# Side-chain substitutions in a nanobody against a RelE/ParE family toxin

Our target was a type II toxin-antitoxin system RelE/ParE family toxin from Isosphaeraceae.

Target sequence: MKYRVVVTARARADAVEAFRWMFERSPDAAARWYVGLEKAIAALAETPMRHPVAEEESEHLGIPLRQMLYGRRRGVHRILFSIEHDVVTLHFIRHGAQGPIEH

Starting nanobody, numbered sequentially along the chain: DVQLVESGGGSVQAGGSLRLSCAASGRTSDILAMAWFRQAPGKEREFVVAIITEDDTTSYADSVKGRFTISVDNAKDTVYLQMNSLKPEDTAVYYCAALRFSLGVSGKPRYWGLGTQVTVSS

Predicted structure:
């Protein structure tokens, strides 16, 4: 079964902000990071349920969120998404050291 | 769904100048960044310069700082590379690249032009 992946305005802004931050250090690395991010997100169309529930964020925000880790070492990001019917919705893309999401 | 067309390449003597253009067409509203790369014979493709189109933040390779300037005309979806004080080692095919926001939409995240030749003679 293939899911349709939808990106919220907030998740889009998160991705652009992360890209900009890396661009200031290395545009080539930022571009590679972004291309890899696209592939990781596209892979959510296949088996999104295999990713663990983000329990704290789900309870805080009142929606069932799952998380996928993307990247390595200092560049790890948490991709927070929900699943409803055949749609995967990306809500947030956060650097791994960021604190809880505020309402 | 984005096409990139380079122009402005050619031959010039060392110390001379050239101006390259890269015109983007198609689905250009989501372009995040544009860049120039170059590839000399027998070498790997190398980064030259990039710009974030919405705020003009730029980054240059050390080998071209002070000699090359990138600029953007968003009304024409065109990026320019002004190359001054050219050296024989700048001889290469210059490629335009664009990075498009593609998360959750159809289309590829990165696009390349076909390249334009720059030759700098001693």
């Amino acid at each position: 079964m293939k899911y349709r992946v939808v990106v919220t305005a907030r998740a889009r802004a998160d991705a652009v902000e992360a890209f900009r931050w890396m661009f200031e250090r290395s545009p080539d690395a930022a571009a590679r990071w972004y291309v890899g991010l696209e592939k990781a997100i596209a892979a959510l169309a296949e088996t999104p349920m295999r990713h663990p529930v983000a329990e704290e964020e789900s309870e805080h925000l009142g929606i069932p969120l799952r998380q996928m880790l993307y990247g390595r070492r200092r560049g790890v990001h948490r991709i927070l998404f929900s699943i409803e019917h055949d749609v995967v919705t990306l809500h947030f893309i956060r650097h791994g050291a960021q604190g809880p999401i505020e309402h | 769904d984005v096409q990139l067309v380079e122009s402005g390449g050619g031959s010039v003597q060392a110390g001379g100048s050239l101006r390259l253009s890269c015109a983007a067409s198609g689905r250009t509203s989501d372009i995040l960044a544009m860049a120039w790369f170059r590839q000399a014979p027998g070498k790997e493709r190398e980064f030259v310069v990039a710009i974030i189109t919405e705020d003009d933040t730029t980054s240059y390779a050390d080998s071209v700082k002070g000699r090359f300037t990138i600029s953007v005309d968003n009304a024409k979806d065109t990026v320019y590379l002004q190359m001054n004080s050219l050296k024989p080692e700048d001889t290469a095919v210059y490629y335009c690249a664009a990075l498009r926001f593609s998360l959750g939409v159809s289309g590829k995240p990165r696009y390349w032009g076909l390249g334009t030749q720059v030759t700098v003679s001693s």

Every structure and binding outcome here was computed, and none was measured.

## Round 1: L32Y/R100K

We began with L32Y/R100K, in the binder's CDR1 and CDR3, and the prediction was favorable. Leu32 had rested against the target's Tyr34. The new tyrosine lay instead on the target's Val16 and Phe19 and hydrogen-bonded to its Arg20, a pairing that suits a ring with a polar tip. Binder position 100 only grazed the target, as either arginine or lysine.

Other contacts shifted too. The binder's Phe101 reached target Phe19, for example, while its Asp30 and Glu54 lost salt bridges to target Arg12 and Arg20. The substitutions came together, so neither could take sole credit. Both were kept, and this design became the incumbent, our best so far.

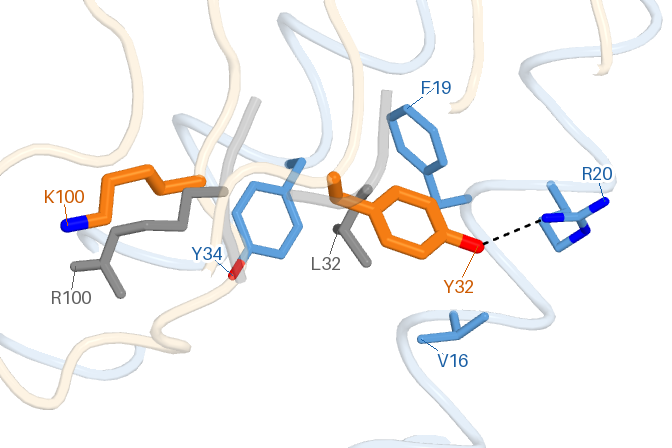
L32Y/R100K near target Val16, Phe19, Arg20 and Tyr34, with old side chains in gray, new ones in orange and target residues in blue. Each close-up shows one of several predicted models, with close polar atoms joined by dashes; a bond that most other predictions lack is treated as absent in the text.

## Round 2: S59Y

The S59Y variant seemed, in the prediction, to bind far less strongly than the incumbent. Ser59, in the binder's CDR2, had sat against the target's Phe23 and Pro27. With tyrosine there, no reliable bound arrangement emerged. A ring might look like a good partner for those residues, but there was probably room only for something small. We kept the serine.

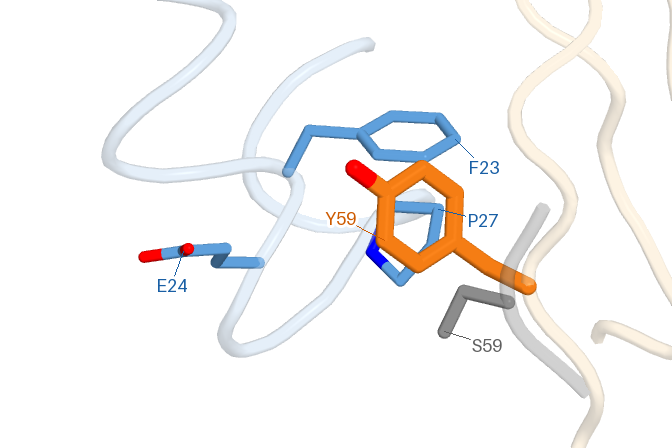
S59Y, laid onto the earlier design's pose, beside target Phe23, Glu24 and Pro27.

## Round 3: S102G

For S102G, the computed change in binding was a large decrease. Ser102, in CDR3, had hydrogen-bonded through its backbone to the target's Tyr34 and Glu38, and through its side chain to that same glutamate. The glycine variant could not be placed with confidence. Glycine removes the hydroxyl and loosens the backbone, which may have cost the loop its shape. Serine stayed.

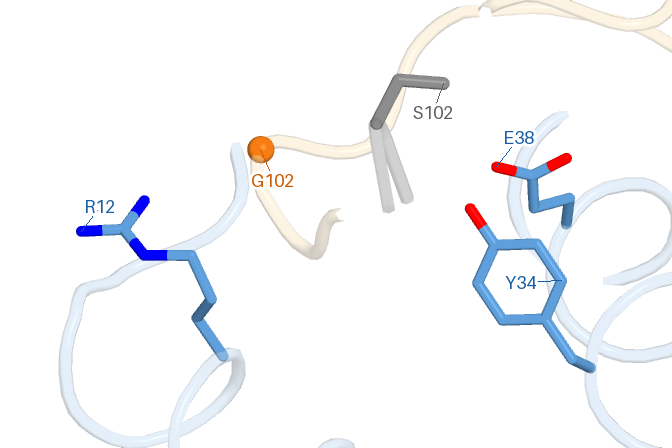
S102G with the target's Arg12, Tyr34 and Glu38.

## Round 4: Y32A

On the next prediction, Y32A made binding weaker. The CDR1 tyrosine had covered target Val16 and Phe19 and hydrogen-bonded to target Arg20, whereas alanine made no lasting contact. The binder's Glu54 regained its salt bridge to that arginine, but its Gly104 lost a backbone hydrogen bond to target Glu38. A methyl group was presumably too short to reach the helix, and we retained the tyrosine.

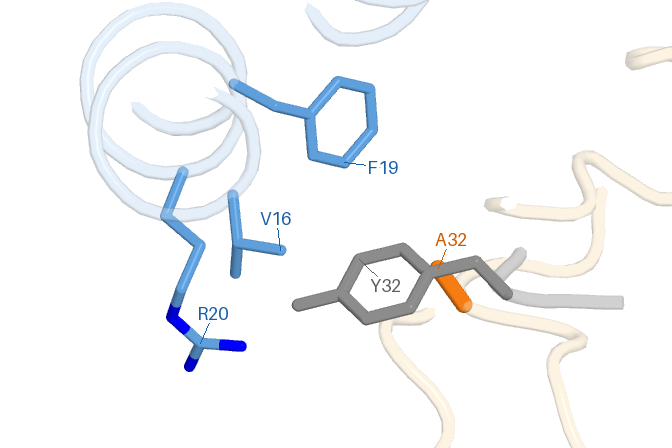
Y32A alongside target Val16, Phe19 and Arg20.

## Round 5: S102Y

With S102Y in the binder, binding was expected to weaken sharply. The serine's hydrogen bonds to target Tyr34 and Glu38 disappeared, and the tyrosine merely brushed target Arg12. Next door, the binder's Gly104 also lost its bond to Glu38. Taken with the glycine result, this suggested that the turn needed a compact residue that still restrained its backbone. The incumbent stood.

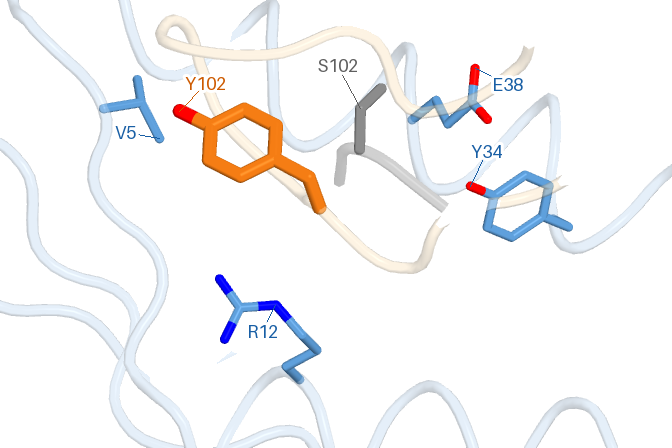
S102Y among target Val5, Arg12, Tyr34 and Glu38.

## Round 6: L103T

The modelled effect of L103T was strongly unfavorable for binding. In the incumbent, this CDR3 leucine nestled against the target's Val7, Arg12 and Tyr34, while its backbone hydrogen-bonded to target Tyr34 and Glu38. Threonine gave no trustworthy complex and was dropped. Being shorter and partly polar, it probably could not replace the leucine's hydrophobic contact.

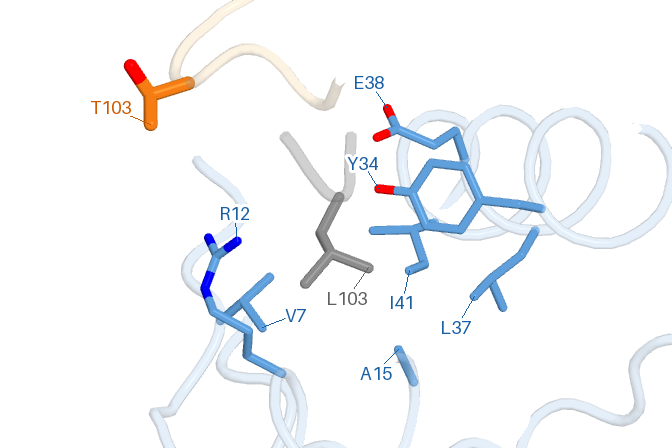
L103T, superimposed on the earlier pose, with target residues including Val7, Arg12, Tyr34 and Glu38.

## Round 7: G104N

G104N was predicted to be highly unfavorable against this target. The backbone of Gly104, in CDR3, had hydrogen-bonded to target Glu38, and with asparagine the binder found no convincing position. Glycine permits close approaches and unusual backbone angles, so an added side chain may have crowded the target or distorted the turn. We kept the glycine.

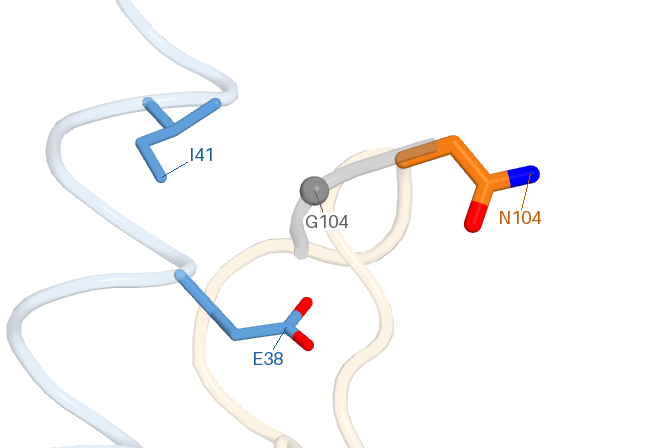
G104N, placed on the earlier pose, next to target Glu38 and Ile41.

## Round 8: L103V

The L103V variant appeared to bind much less strongly than the incumbent when modelled. It yielded no dependable structure in which to follow the leucine's contacts with target Val7, Arg12 and Tyr34. Notice that valine resembles threonine in shape but is entirely nonpolar. Polarity alone therefore could not explain both results, and the leucine's reach and shape seemed to matter. Leucine remained.

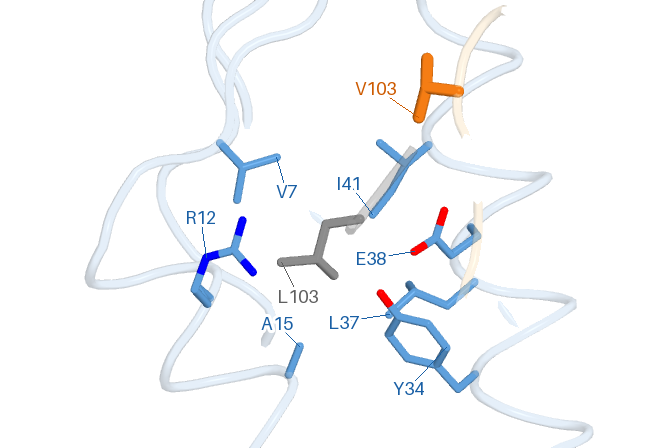
L103V, overlaid on the earlier pose, with target residues including Val7, Ala15, Tyr34 and Ile41.

## Round 9: L99A

For L99A, predicted binding showed a steep decrease. Leu99, near the start of CDR3, had touched the target's Phe19, Ala31 and Tyr34, a hydrophobic patch on its helices. With alanine, the binder's placement became uncertain. Trimming the side chain likely left a gap in the middle of the interface, and the substitution was discarded.

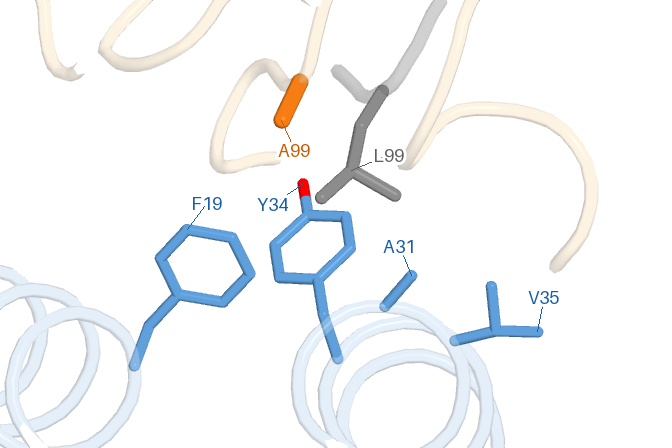
L99A facing target Phe19, Ala31, Tyr34 and Val35.

## Round 10: R110E

According to the prediction, R110E made binding stronger. Arg110, toward the end of the binder's CDR3, had leaned on target Val35. Glutamate preserved that contact and added a salt bridge to the target's Arg32. The likely explanation was charge: a positive side chain near a target arginine had given way to a negative one, whose methylene groups could still meet the valine. R110E was carried forward in the new incumbent.

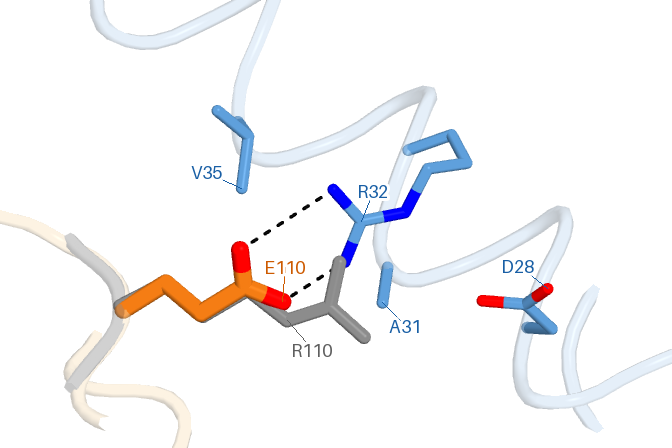
R110E with target Asp28, Ala31, Arg32 and Val35.

## Round 11: L103K

Once L103K was introduced, binding was expected to weaken greatly. The binder's Leu103 now lay against target Ala15 as well as Val7, Arg12 and Tyr34. The lysine variant produced no credible bound structure. Lysine has the length that threonine and valine lack, but it would probably have brought a charge into a largely nonpolar pocket. We stayed with leucine.

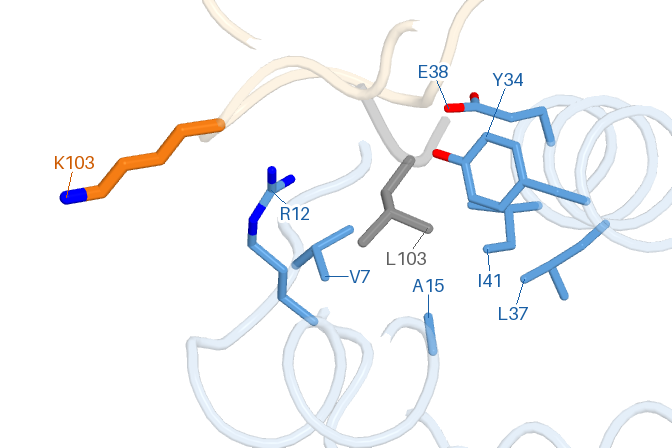
L103K, set onto the earlier pose, amid target residues including Val7, Arg12, Ala15 and Tyr34.

## Round 12: K100V

The computed effect of K100V was roughly neutral for binding. Both lysine and valine at this CDR3 position only skimmed the target's Tyr34 and Glu38. Charge and shape could apparently change because the side chain contributed so little to the interface. With no clear gain, the incumbent kept its lysine.

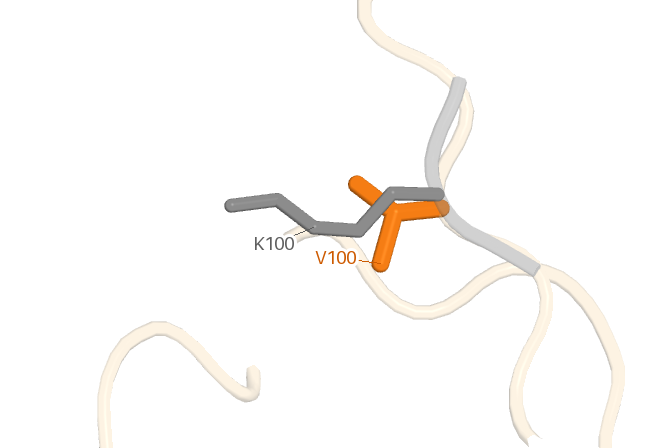
K100V, with no target residue close enough to draw.

## Round 13: F101V

F101V came out as very unfavorable for predicted binding. Phe101, in CDR3, had spanned the target's Val16, Phe19 and Tyr34. Valine still met Val16 and picked up target Arg12, but it lost the aromatic partners. It seemed that being hydrophobic was not enough if the side chain could not reach those rings. The incumbent was unchanged.

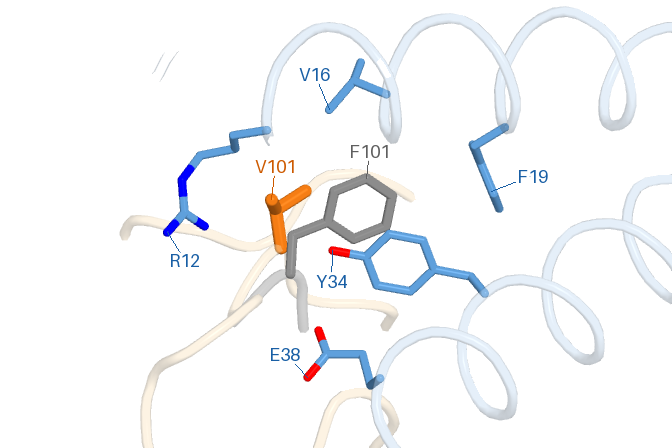
F101V beside target Arg12, Val16, Phe19, Tyr34 and Glu38.

## Round 14: T58L

As modelled, the T58L variant seemed to bind about as strongly as the incumbent. Thr58, in CDR2, made only glancing contact with target Phe23, and leucine did no more. The binder's Thr57 and Ser59 were the ones lying against that ring, so extra hydrophobic surface between them probably pointed elsewhere. We did not adopt the substitution.

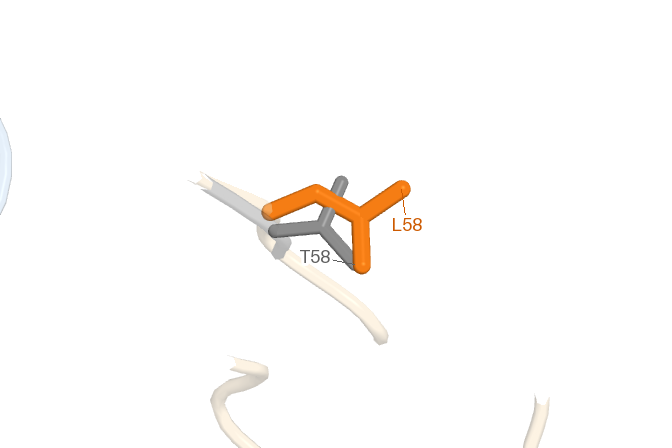
T58L, with no target residue near enough to be shown.

## Round 15: F101I

For F101I, the predicted change in binding was an increase. Isoleucine retained the phenylalanine's contacts with target Val16, Phe19 and Tyr34 and added a backbone hydrogen bond to target Arg12. Elsewhere, the binder's Tyr32 settled against target Arg20, its Ala33 met target Phe19, and its Glu54 recovered the salt bridge to Arg20. Its Ser102 gave up a backbone bond to target Glu38.

Why should isoleucine differ so much from valine? Its extra carbon may have been enough to reach the aromatic residues, while its smaller bulk relative to phenylalanine let nearby residues draw closer. This design became the incumbent.

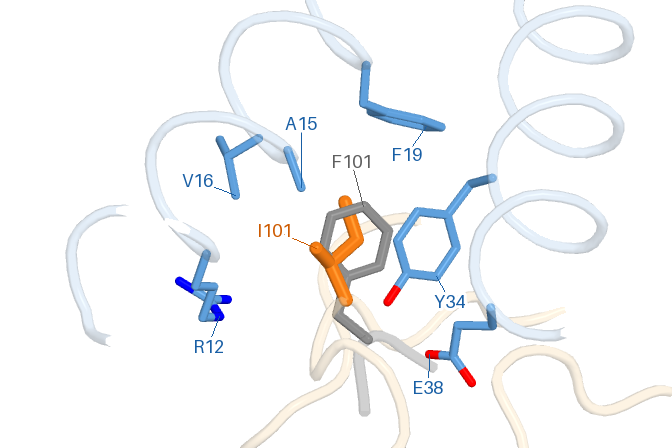
F101I among target Arg12, Ala15, Val16, Phe19, Tyr34 and Glu38.

## Round 16: L103Y

By this prediction, L103Y made binding far weaker. In the incumbent, the binder's Leu103 was surrounded by target Val7, Ala11, Ala15, Tyr34, Ile41 and Ile93, a pocket drawn from both helices and strands. The tyrosine variant had no well-defined placement and was set aside. Its rigid ring and hydroxyl were probably too bulky and too polar for that space.

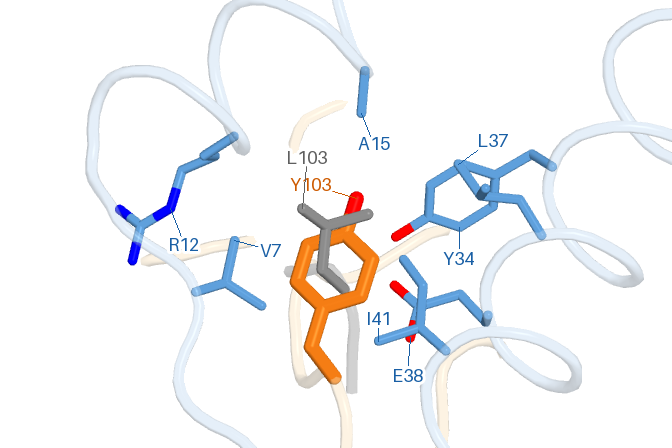
L103Y with target residues including Val7, Ala15, Tyr34 and Ile41.

## Round 17: I101L/E110P

With I101L/E110P introduced into CDR3, binding was predicted to weaken severely. The binder's Ile101 had fitted against target Val16, Phe19 and Tyr34, and its Glu110 had paired with target Arg32 while touching Val35. No reliable complex emerged for the double variant. Leucine branches at a different carbon, while proline removes the charge and constrains the backbone. Either substitution, or both, could have been responsible, and we kept neither.

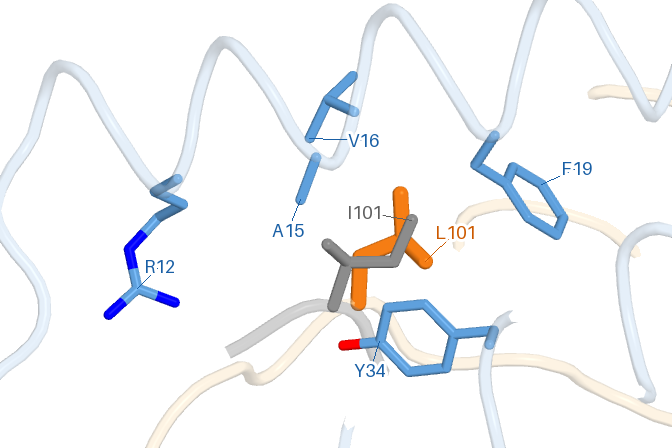
I101L near target Arg12, Ala15, Val16, Phe19 and Tyr34.

## The design with L32Y/R100K/F101I/R110E

The best design overall was the incumbent from round 15, carrying L32Y/R100K/F101I/R110E. It was predicted to bind far better than the starting nanobody, and its interface was modelled with confidence.

Final sequence: DVQLVESGGGSVQAGGSLRLSCAASGRTSDIYAMAWFRQAPGKEREFVVAIITEDDTTSYADSVKGRFTISVDNAKDTVYLQMNSLKPEDTAVYYCAALKISLGVSGKPEYWGLGTQVTVSS

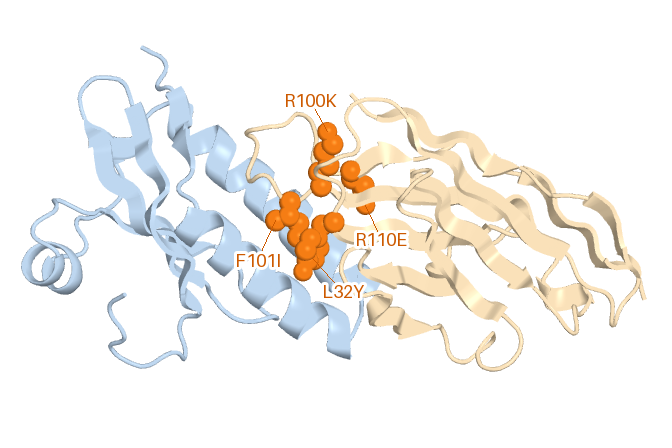
The whole final complex, with the target in pale blue, the binder in pale orange and the side chains that differ from the start as orange spheres.

So what did this target want from a binder? Above all, the predictions favored a CDR3 with closely fitted hydrophobic side chains. That meant leucine at 99 on the target's Phe19, Ala31 and Tyr34, isoleucine at 101 across its Val16, Phe19 and Tyr34, and leucine at 103 in the pocket around its Val7 and Ile41. Serine at 102 and glycine at 104 completed a turn whose backbone hydrogen-bonded to target Tyr34 and Glu38.

Around that core, the predictions favored tyrosine over alanine at binder position 32, a small residue at 59, and glutamate at 110 opposite the target's Arg32. The binder's Glu54 and Asp55 likewise paired with target Arg20, although neither was varied. Binder positions 58 and 100 seemed to matter little.

The changes to avoid, on these predictions, were shortening binder position 99 to alanine or 101 to valine, adding bulk at 59, 102 or 104, and putting glycine at 102. At 103, shorter, charged and aromatic replacements all fared far worse than leucine.